# Shaping an antibody interface against a DUF86 protein

The starting design is an antibody Fv set against a largely helical face of a DUF86 domain-containing protein from Aquirufa.

Target: MKTSTPSSKERIEHILLAINKIQQYTADHTLQTFLNDPKTVEACLFNFTIIGEASLLIDKSLLEKIEYPWYKVKAFRNFILHEYHAIKMDVIWDTTVVVIPELKLVILALKSL

Starting design: VH: EVKLEESGGGLVQPGGSMKLSCAASGFSSGILRMDWVRQSPEKGLEWVAEIYLMTRSGAIHYAESVKGRFTVSRDDSKSSVYLQMNSLRAEDTGIYYCSGNLFSYWGQGTLVTVSA VL: QVVLTQSPGIMSASPGEKVTITCSASSSVESMYWFQQKPGTSPKLWIYSTSYLESGVPARFRGSGSGTSYSLTISRMEAEDAATYYCQQNYNYPRTFGGGTKLEIK

The two are predicted to dock like this:
Amino acid sequence: MKTSTPSSKERIEHILLAINKIQQYTADHTLQTFLNDPKTVEACLFNFTIIGEASLLIDKSLLEKIEYPWYKVKAFRNFILHEYHAIKMDVIWDTTVVVIPELKLVILALKSL
Amino acid sequence: EVKLEESGGGLVQPGGSMKLSCAASGFSSGILRMDWVRQSPEKGLEWVAEIYLMTRSGAIHYAESVKGRFTVSRDDSKSSVYLQMNSLRAEDTGIYYCSGNLFSYWGQGTLVTVSA
Amino acid sequence: QVVLTQSPGIMSASPGEKVTITCSASSSVESMYWFQQKPGTSPKLWIYSTSYLESGVPARFRGSGSGTSYSLTISRMEAEDAATYYCQQNYNYPRTFGGGTKLEIK
């Protein structure tokens, strides 16, 4: 009997899709245009929560095959959901331009296993 | 409560070495980035180095004046960042701060004095 | 590297006066950060990304500017605003600070 719960492989694809959406939404932005586009900021924040949530639900044995600070990815999701009043948009931008490219490579490596 | 605490400062002779520590606590989001900033009466505030902590690569950048002499490192199990300072010069004298997440959080600083 | 030149170096203002501190960059940057520092304390982030007030900063503060020209404005000076203010750019390596503006209360 097939369950309704996504598999670890399906969750990896959900993370890749969320990463690709963040990159697509910000591709033509600068920091200043990003700060002045709250719809895009909120769309990015939502996709960051997807990345964190899906990473929580991937089999730990699979995640451990790639060295990466997964606990920080999960912590960022919790911050967005529980401490949204402290979110600073320049930190979100810097995460997008600095962290997301490396995470994408890590997720692609995880997918190839 | 978010807290950054520097330690390891003191008196050292020119050409000497010293290691500074920055211990972090209370960061619910994790720490995206940590910076070392120093301050002296002569030069004011001067950026020294940065390290991205939310990446595996741990991208590190240095001010030109310290490149080749200073090394940043991290210990995630202790929520700490370090600044190894070698070949110290009188010009390196100052208060050294660690600062977190695009300068949102600052420690109290630790004094480094480079004097014969 | 991007050199930040603050003006004035020192100024005084009476309570209720409007205060403007400027920061000029030697080349274009995308944004400016401002820090407040009082004697014997660490710098505090005051304004980030040109115009956004850090949490707890009074609404009488305003940041503005673009390109090479940035400013911090206090609409009505209060005694607690006496401090040294630094601008800082985080757009290019190396990160650089302005020389500071010491603001005194008359």
């Amino acid at each position: 009997m097939k369950t309704s719960t996504p598999s670890s492989k399906e969750r990896i694809e959900h993370i890749l899709l969320a990463i690709n959406k963040i990159q697509q939404y910000t591709a033509d932005h600068t920091l200043q245009t990003f700060l002045n586009d709250p719809k895009t900021v909120e769309a990015c924040l939502f996709n960051f929560t997807i990345i964190g949530e899906a990473s929580l639900l991937i089999d730990k044995s699979l995640l451990e095959k790639i060295e990466y600070p997964w606990y920080k990815v999960k912590a960022f999701r919790n911050f967005i959901l529980h401490e949204y009043h402290a979110i600073k948009m320049d930190v979100i931008w810097d995460t997008t331009v600095v962290v997301i490219p490396e995470l994408k490579l890590v997720i692609l490596a995880l997918k190839s296993l | 409560e978010v807290k950054l605490e520097e330690s390891g400062g003191g008196l050292v002779q020119p050409g000497g070495s010293m290691k500074l520590s920055c211990a972090a606590s209370g960061f619910s989001s994790g720490i995206l980035r940590m910076d070392w900033v120093r301050q002296s009466p002569e030069k004011g505030l001067e950026w020294v180095a940065e390290i991205y902590l939310m990446t595996r690569s741990g991208a590190i950048h240095y001010a030109e004046s310290v490149k080749g002499r200073f090394t940043v490192s991290r210990d995630d199990s202790k929520s700490s960042v370090y600044l190894q300072m070698n070949s110290l010069r009188a010009e390196d004298t100052g208060i050294y701060y660690c600062s977190g997440n695009l300068f949102s959080y600052w420690g109290q600083g630790t004094l480094v004095t480079v004097s014969a | 590297q991007v050199v930040l030149t603050q003006s004035p170096g020192i100024m005084s203002a009476s309570p209720g006066e409007k205060v403007t501190i400027t920061c000029s960059a030697s080349s274009s940057v995308e944004s400016m950060y401002w820090f407040q520092q009082k004697p014997g304390t660490s710098p505090k982030l005051w304004i980030y990304s040109t115009s956004y007030l850090e949490s707890g900063v009074p609404a009488r503060f305003r940041g503005s500017g673009s390109g090479t020209s940035y400013s911090l404005t206090i609409s009505r000076m209060e005694a607690e605003d006496a401090a040294t203010y630094y601008c800082q750019q985080n757009y290019n390596y190396p990160r650089t600070f302005g020389g500071g503006t010491k603001l005194e209360i008359k």

H: and L: mark the binder's heavy and light chains, each numbered sequentially; target residues have no prefix. All structures are predicted, and every effect comes from comparing computed interfaces, not from measurement.

CDR-H2 lies across a hydrophobic patch around F76 and V99, with CDR-H1 nearby at F79. CDR-H3 and the light chain meet K88 and D90. Each mutant is compared with the reference, the best design so far, initially this one.

## Around D90, D94 and K88

H:Y52 in CDR-H2 hydrogen-bonds to D94 and rests against V98, while L:Y33 in CDR-L1 hydrogen-bonds to D90. What does H:Y52F/L:Y33T do?

Predicted binding is much weaker, and the mutant cannot be placed reliably. Phenylalanine lacks the hydroxyl and threonine probably falls short of D90, but their effects cannot be separated.

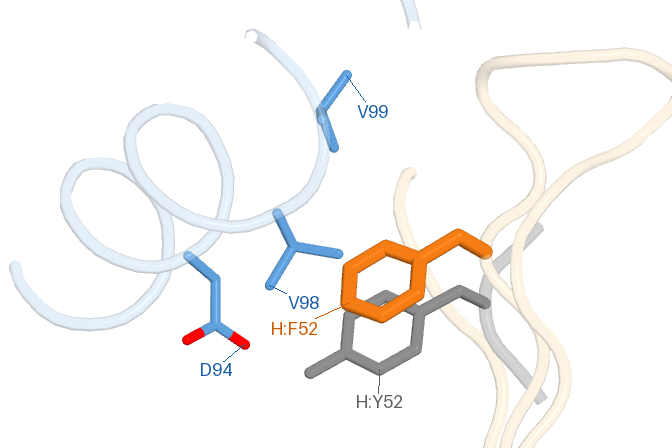
H:Y52F, with the old side chain gray, the new one orange, and target residues D94, V98 and V99 blue. Here and below, any dashes link polar atoms that lie close in one sampled model; the text follows the consensus of the predictions, so the two can differ.

What follows from H:S29M/H:S57R/H:L102R? H:S29 in CDR-H1 touches F79, H:S57 in CDR-H2 hydrogen-bonds to E102, and H:L102 in CDR-H3 lies against D90, V91 and D94.

Computed binding goes down, leaving the pose uncertain. Arginine complements the nearby acids in charge but may be too bulky here.

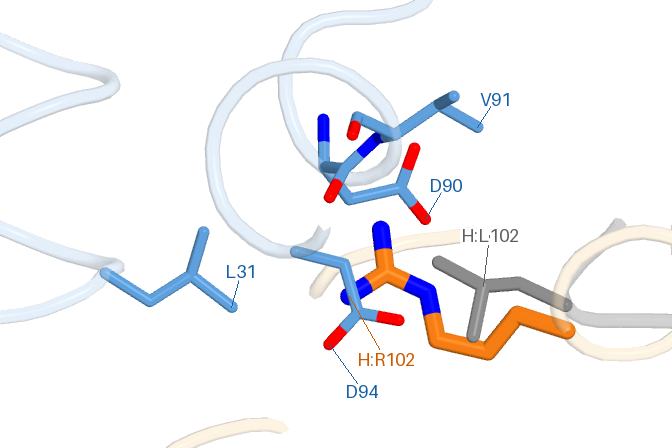
H:L102R overlaid on the reference pose, near D90, V91 and D94.

H:Y52L/H:L53W replaces the tyrosine at D94 and its neighbour, whose backbone bonds to K72. How does it fare?

The modelled interface deteriorates sharply. No dependable contacts emerge, though tryptophan could plausibly displace the loop.

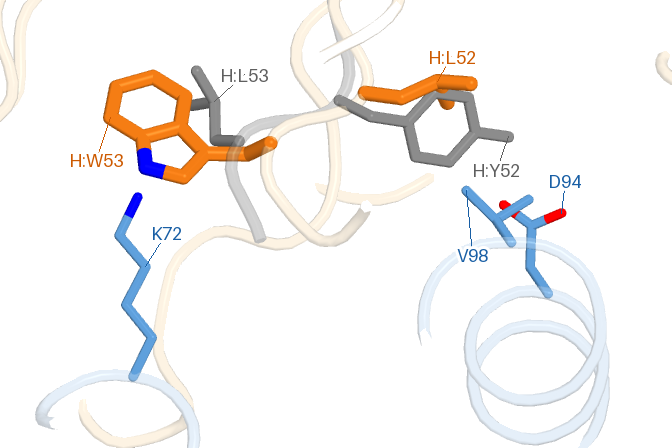
H:Y52L/H:L53W overlaid on the reference pose, with K72, D94 and V98.

H:S104 in CDR-H3 hydrogen-bonds to K88, and framework residue L:Y48 leans on K88 and D90. What about H:S104W/L:Y48D?

The predicted effect is strongly negative, with no settled pose. Tryptophan may crowd K88, and aspartate may repel D90.

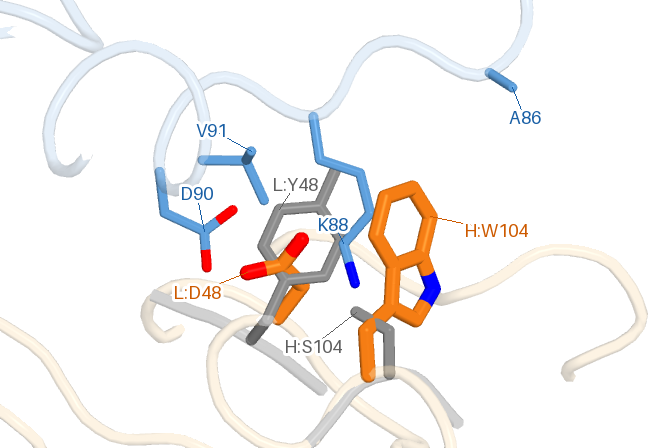
H:S104W/L:Y48D overlaid on the reference pose, with K88, D90 and V91.

## The rim, from L35 to E102

In CDR-H1, H:S29 touches F79 and H:L32 touches D94; in CDR-L2, L:S49 meets L35. Where does H:S29W/H:L32N/L:S49H lead?

Predicted affinity is far lower, and the placement is unclear. Rings may not fit where the serines sit, and asparagine gives up hydrophobic surface.

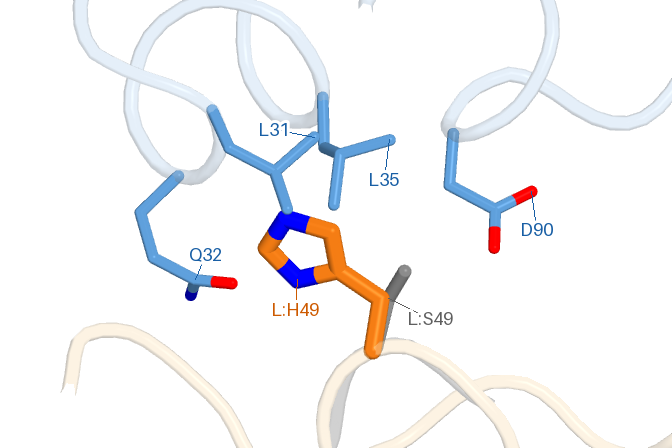
L:S49H overlaid on the reference pose, near L31, Q32, L35 and D90.

L:E30 in CDR-L1 grazes T30 and Q32. In CDR-L2, L:T50 brushes Q32 and L:E54 forms a salt bridge with K88. What does L:E30S/L:T50N/L:E54Y do?

Computed binding drops steeply. Without a trustworthy pose, the loss of the salt bridge is only a likely cause.

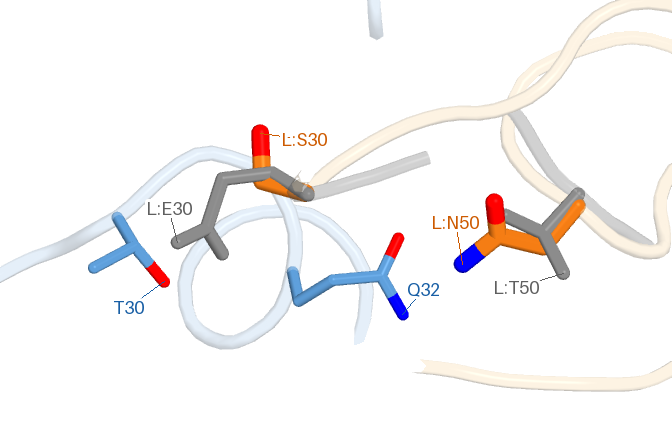
L:E30S/L:T50N overlaid on the reference pose, beside T30 and Q32.

H:S29W/H:T55I/H:L102N changes the serine at F79, a CDR-H2 threonine against V99 and E102, and the leucine over V91. What happens?

Predicted binding is much weaker, with no clear docking. Asparagine may cover V91 poorly, though either other change could contribute.

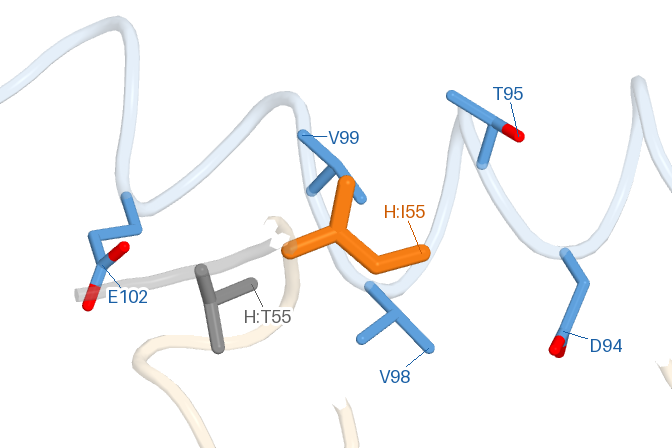
H:T55I overlaid on the reference pose, near V98, V99 and E102.

H:R56 in CDR-H2 bonds to the E67 backbone, lies against Y68 and reaches E102 through its own backbone. How does H:R56D/H:S104L, which also removes the hydroxyl at K88, compare?

The predicted effect is large and negative, and the contacts are unresolved. Aspartate may be repelled by E67 and E102, while leucine's side chain cannot hydrogen-bond.

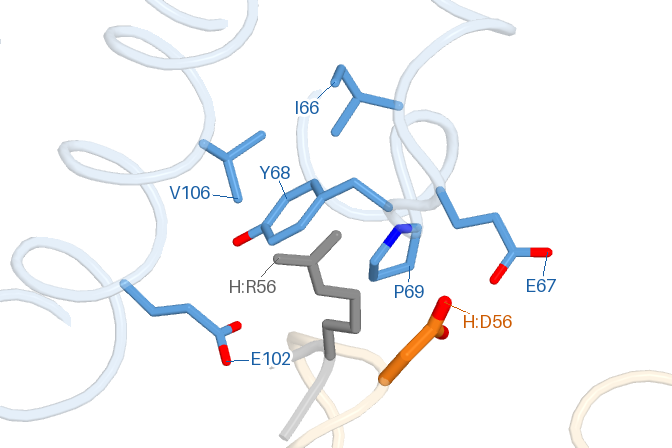
H:R56D overlaid on the reference pose, with E67, Y68 and E102.

And H:R56E/L:E54T, which replaces that arginine and the glutamate paired with K88?

Predicted affinity is again far lower, without a reliable pose. Both changes plausibly spoil the match of charges.

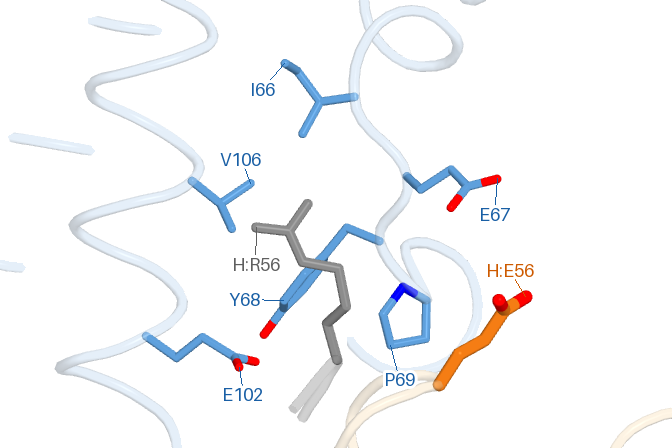
H:R56E overlaid on the reference pose, with E67, Y68 and E102.

## CDR-H2 and the central helices

H:G30 in CDR-H1 only skims A75. What results from H:G30V/H:Y52L, which also replaces the tyrosine at D94 and V98?

Computed binding is about level, so the reference stays. H:V30 meets F79, H:L52 just brushes V98, and CDR-H1 trades several contacts for backbone bonds to K72 and packing on F76. The tyrosine's bond thus seems replaceable, which casts suspicion on H:L53W in the earlier pairing.

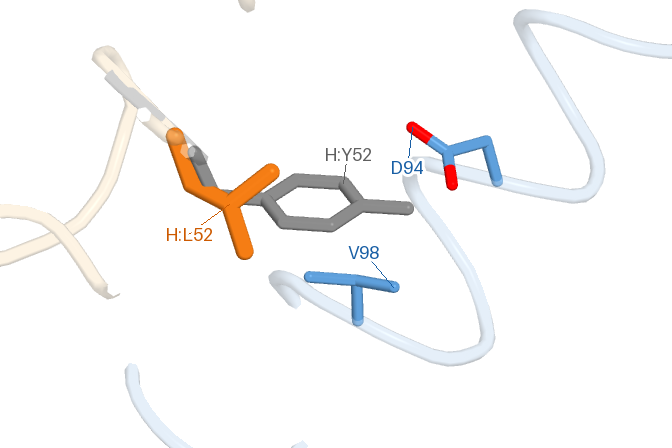
H:Y52L beside D94 and V98.

H:M54 in CDR-H2 rests on K72 and F76, while L:Y52 in CDR-L2 touches L35 and bonds to its backbone. What does H:M54F/L:Y52N do?

The modelled interface improves greatly, and this mutant becomes the reference. H:F54 nestles among Y68, K72, V73, F76 and V99, its backbone bonding to Y68. CDR-H1 gains backbone bonds to K72, and L:N52 has no lasting contact. Fuller occupation of the hydrophobic patch is the likely reason, although neither change is tested alone.

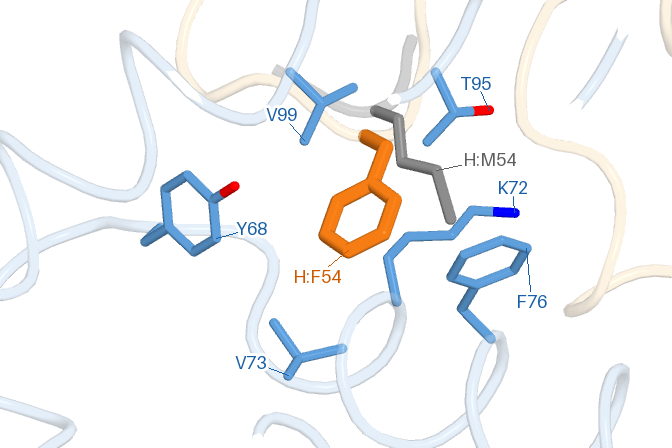
H:M54F among Y68, K72, V73, F76 and V99.

What about H:Y52N/H:R56P, replacing the tyrosine at D94 and the arginine along E67, Y68 and E102?

Computed binding falls far, and no convincing pose remains. Proline lacks both arginine's charge and a backbone NH, so it may undo that residue's bonds; asparagine's share is unknown.

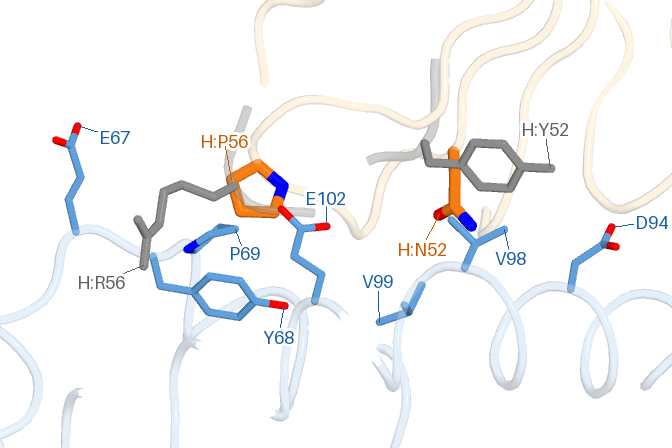
H:Y52N/H:R56P with E67, Y68, D94, V98 and E102.

H:F27 in CDR-H1 now touches E83, and H:Y52 still bonds to D94. How does H:F27L/H:Y52R fare?

Predicted affinity is essentially unchanged, and neither change is kept. H:L27 still meets E83, while H:R52 forms a salt bridge with D94, bonds to its backbone and touches V98. The new interactions appear to stand in for the old.

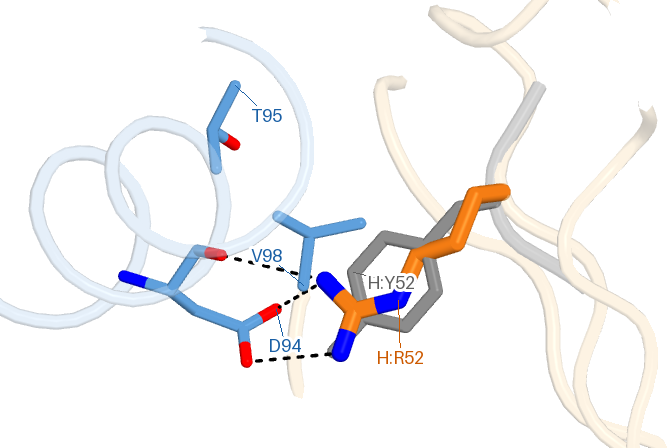
H:Y52R near D94, T95 and V98.

With H:F54 in the hydrophobic patch and L:Y48 against K88, what comes of H:F54L/L:Y48W?

Predicted binding is stronger, making this the reference. H:L54 stops packing against Y68 but keeps its other contacts, and L:W48 spans L35, K88 and D90. The broader tryptophan may account for the gain, though it is not isolated.

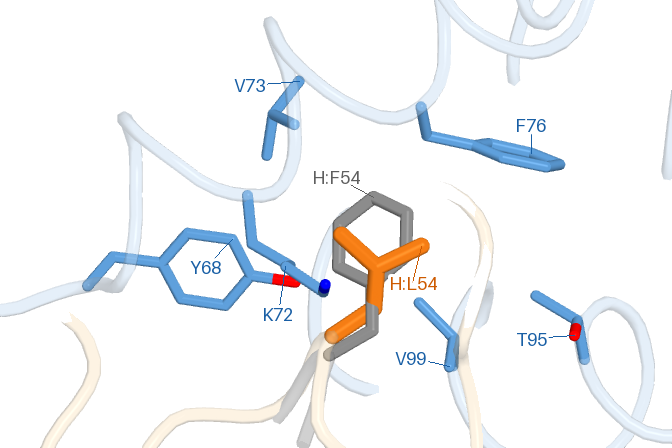
H:F54L among Y68, K72, V73, F76 and V99.

## CDR-H1 and the surface near F79

H:G30 now grazes F79, H:L54 occupies the patch, and H:S104 bonds to K88. What does H:G30E/H:L54F/H:S104A do?

The modelled interface deteriorates, so the reference stands. H:E30 reaches F79 and H:F54 adds packing on Y68 and T95, but H:A104 scarcely meets K88, and neighbouring H:N101 leaves V91. Losing the serine's bond may outweigh the added packing.

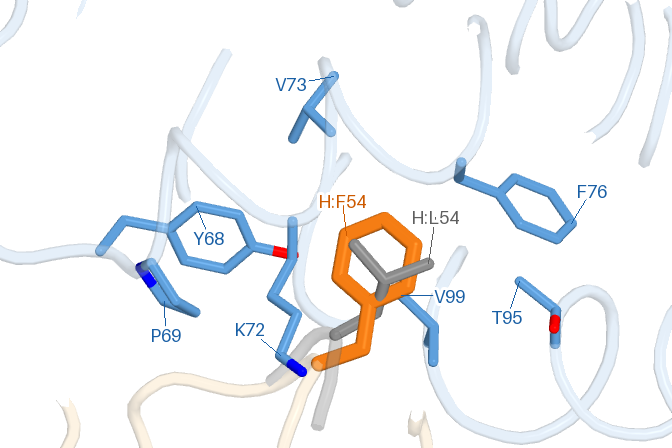
H:L54F with Y68, V73, F76, T95 and V99.

H:G30E/H:L32F/H:L54F changes the same glycine and leucine, along with H:L32, now against F76 and T95. What is the result?

Computed binding goes up, and the mutant becomes the reference. H:F32 lies across K72, A75, F76 and F79. H:E30 touches N78 and F79 and hydrogen-bonds to H82, while H:F54 again packs on Y68 and T95. Compared with the previous mutant, the advantage presumably comes from adding H:F32, keeping H:S104, or both.

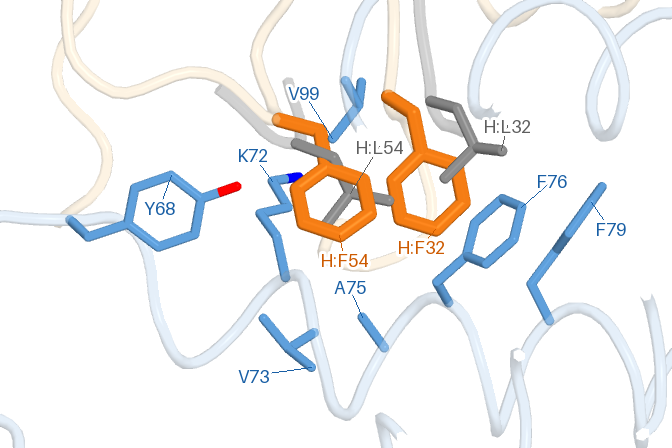
H:L32F/H:L54F with Y68, K72, A75, F76 and F79.

## The whole interface

This last mutant is the best overall, with a confidently modelled interface and far stronger predicted binding than the start. It carries H:G30E/H:L32F/H:M54F/L:Y48W/L:Y52N.

Final design: VH: EVKLEESGGGLVQPGGSMKLSCAASGFSSEIFRMDWVRQSPEKGLEWVAEIYLFTRSGAIHYAESVKGRFTVSRDDSKSSVYLQMNSLRAEDTGIYYCSGNLFSYWGQGTLVTVSA VL: QVVLTQSPGIMSASPGEKVTITCSASSSVESMYWFQQKPGTSPKLWIWSTSNLESGVPARFRGSGSGTSYSLTISRMEAEDAATYYCQQNYNYPRTFGGGTKLEIK

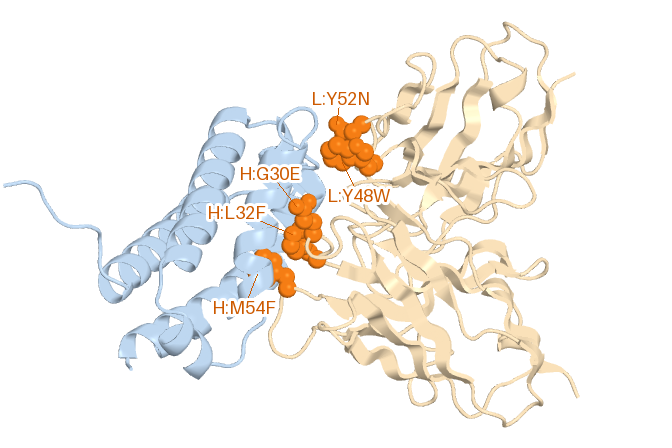
The final complex, target pale blue and binder pale orange, with side chains that differ from the start as orange spheres.

Because every mutant combines changes, the preferences of single positions are inferred. The predictions favor hydrophobic coverage around F76: phenylalanine or leucine at H:54 reaching V73 and V99, and phenylalanine at H:32 extending toward F79. Glutamate at H:30 offers a polar partner for H82.

Around K88 and D90, they favor a broad aromatic at L:48, leucine at H:102, hydrogen bonds from H:S104 and L:Y33, and an acid at L:54. Arginine at H:56 suits the acidic edge at E67 and E102. H:52 is more permissive: tyrosine is retained, but leucine and arginine each appear in a mutant with level predicted binding.

The predictions argue against acids or proline at H:56, aspartate at L:48, polar replacements for H:L102, bulky residues at H:29 or H:53, and stripping K88 of its polar partners.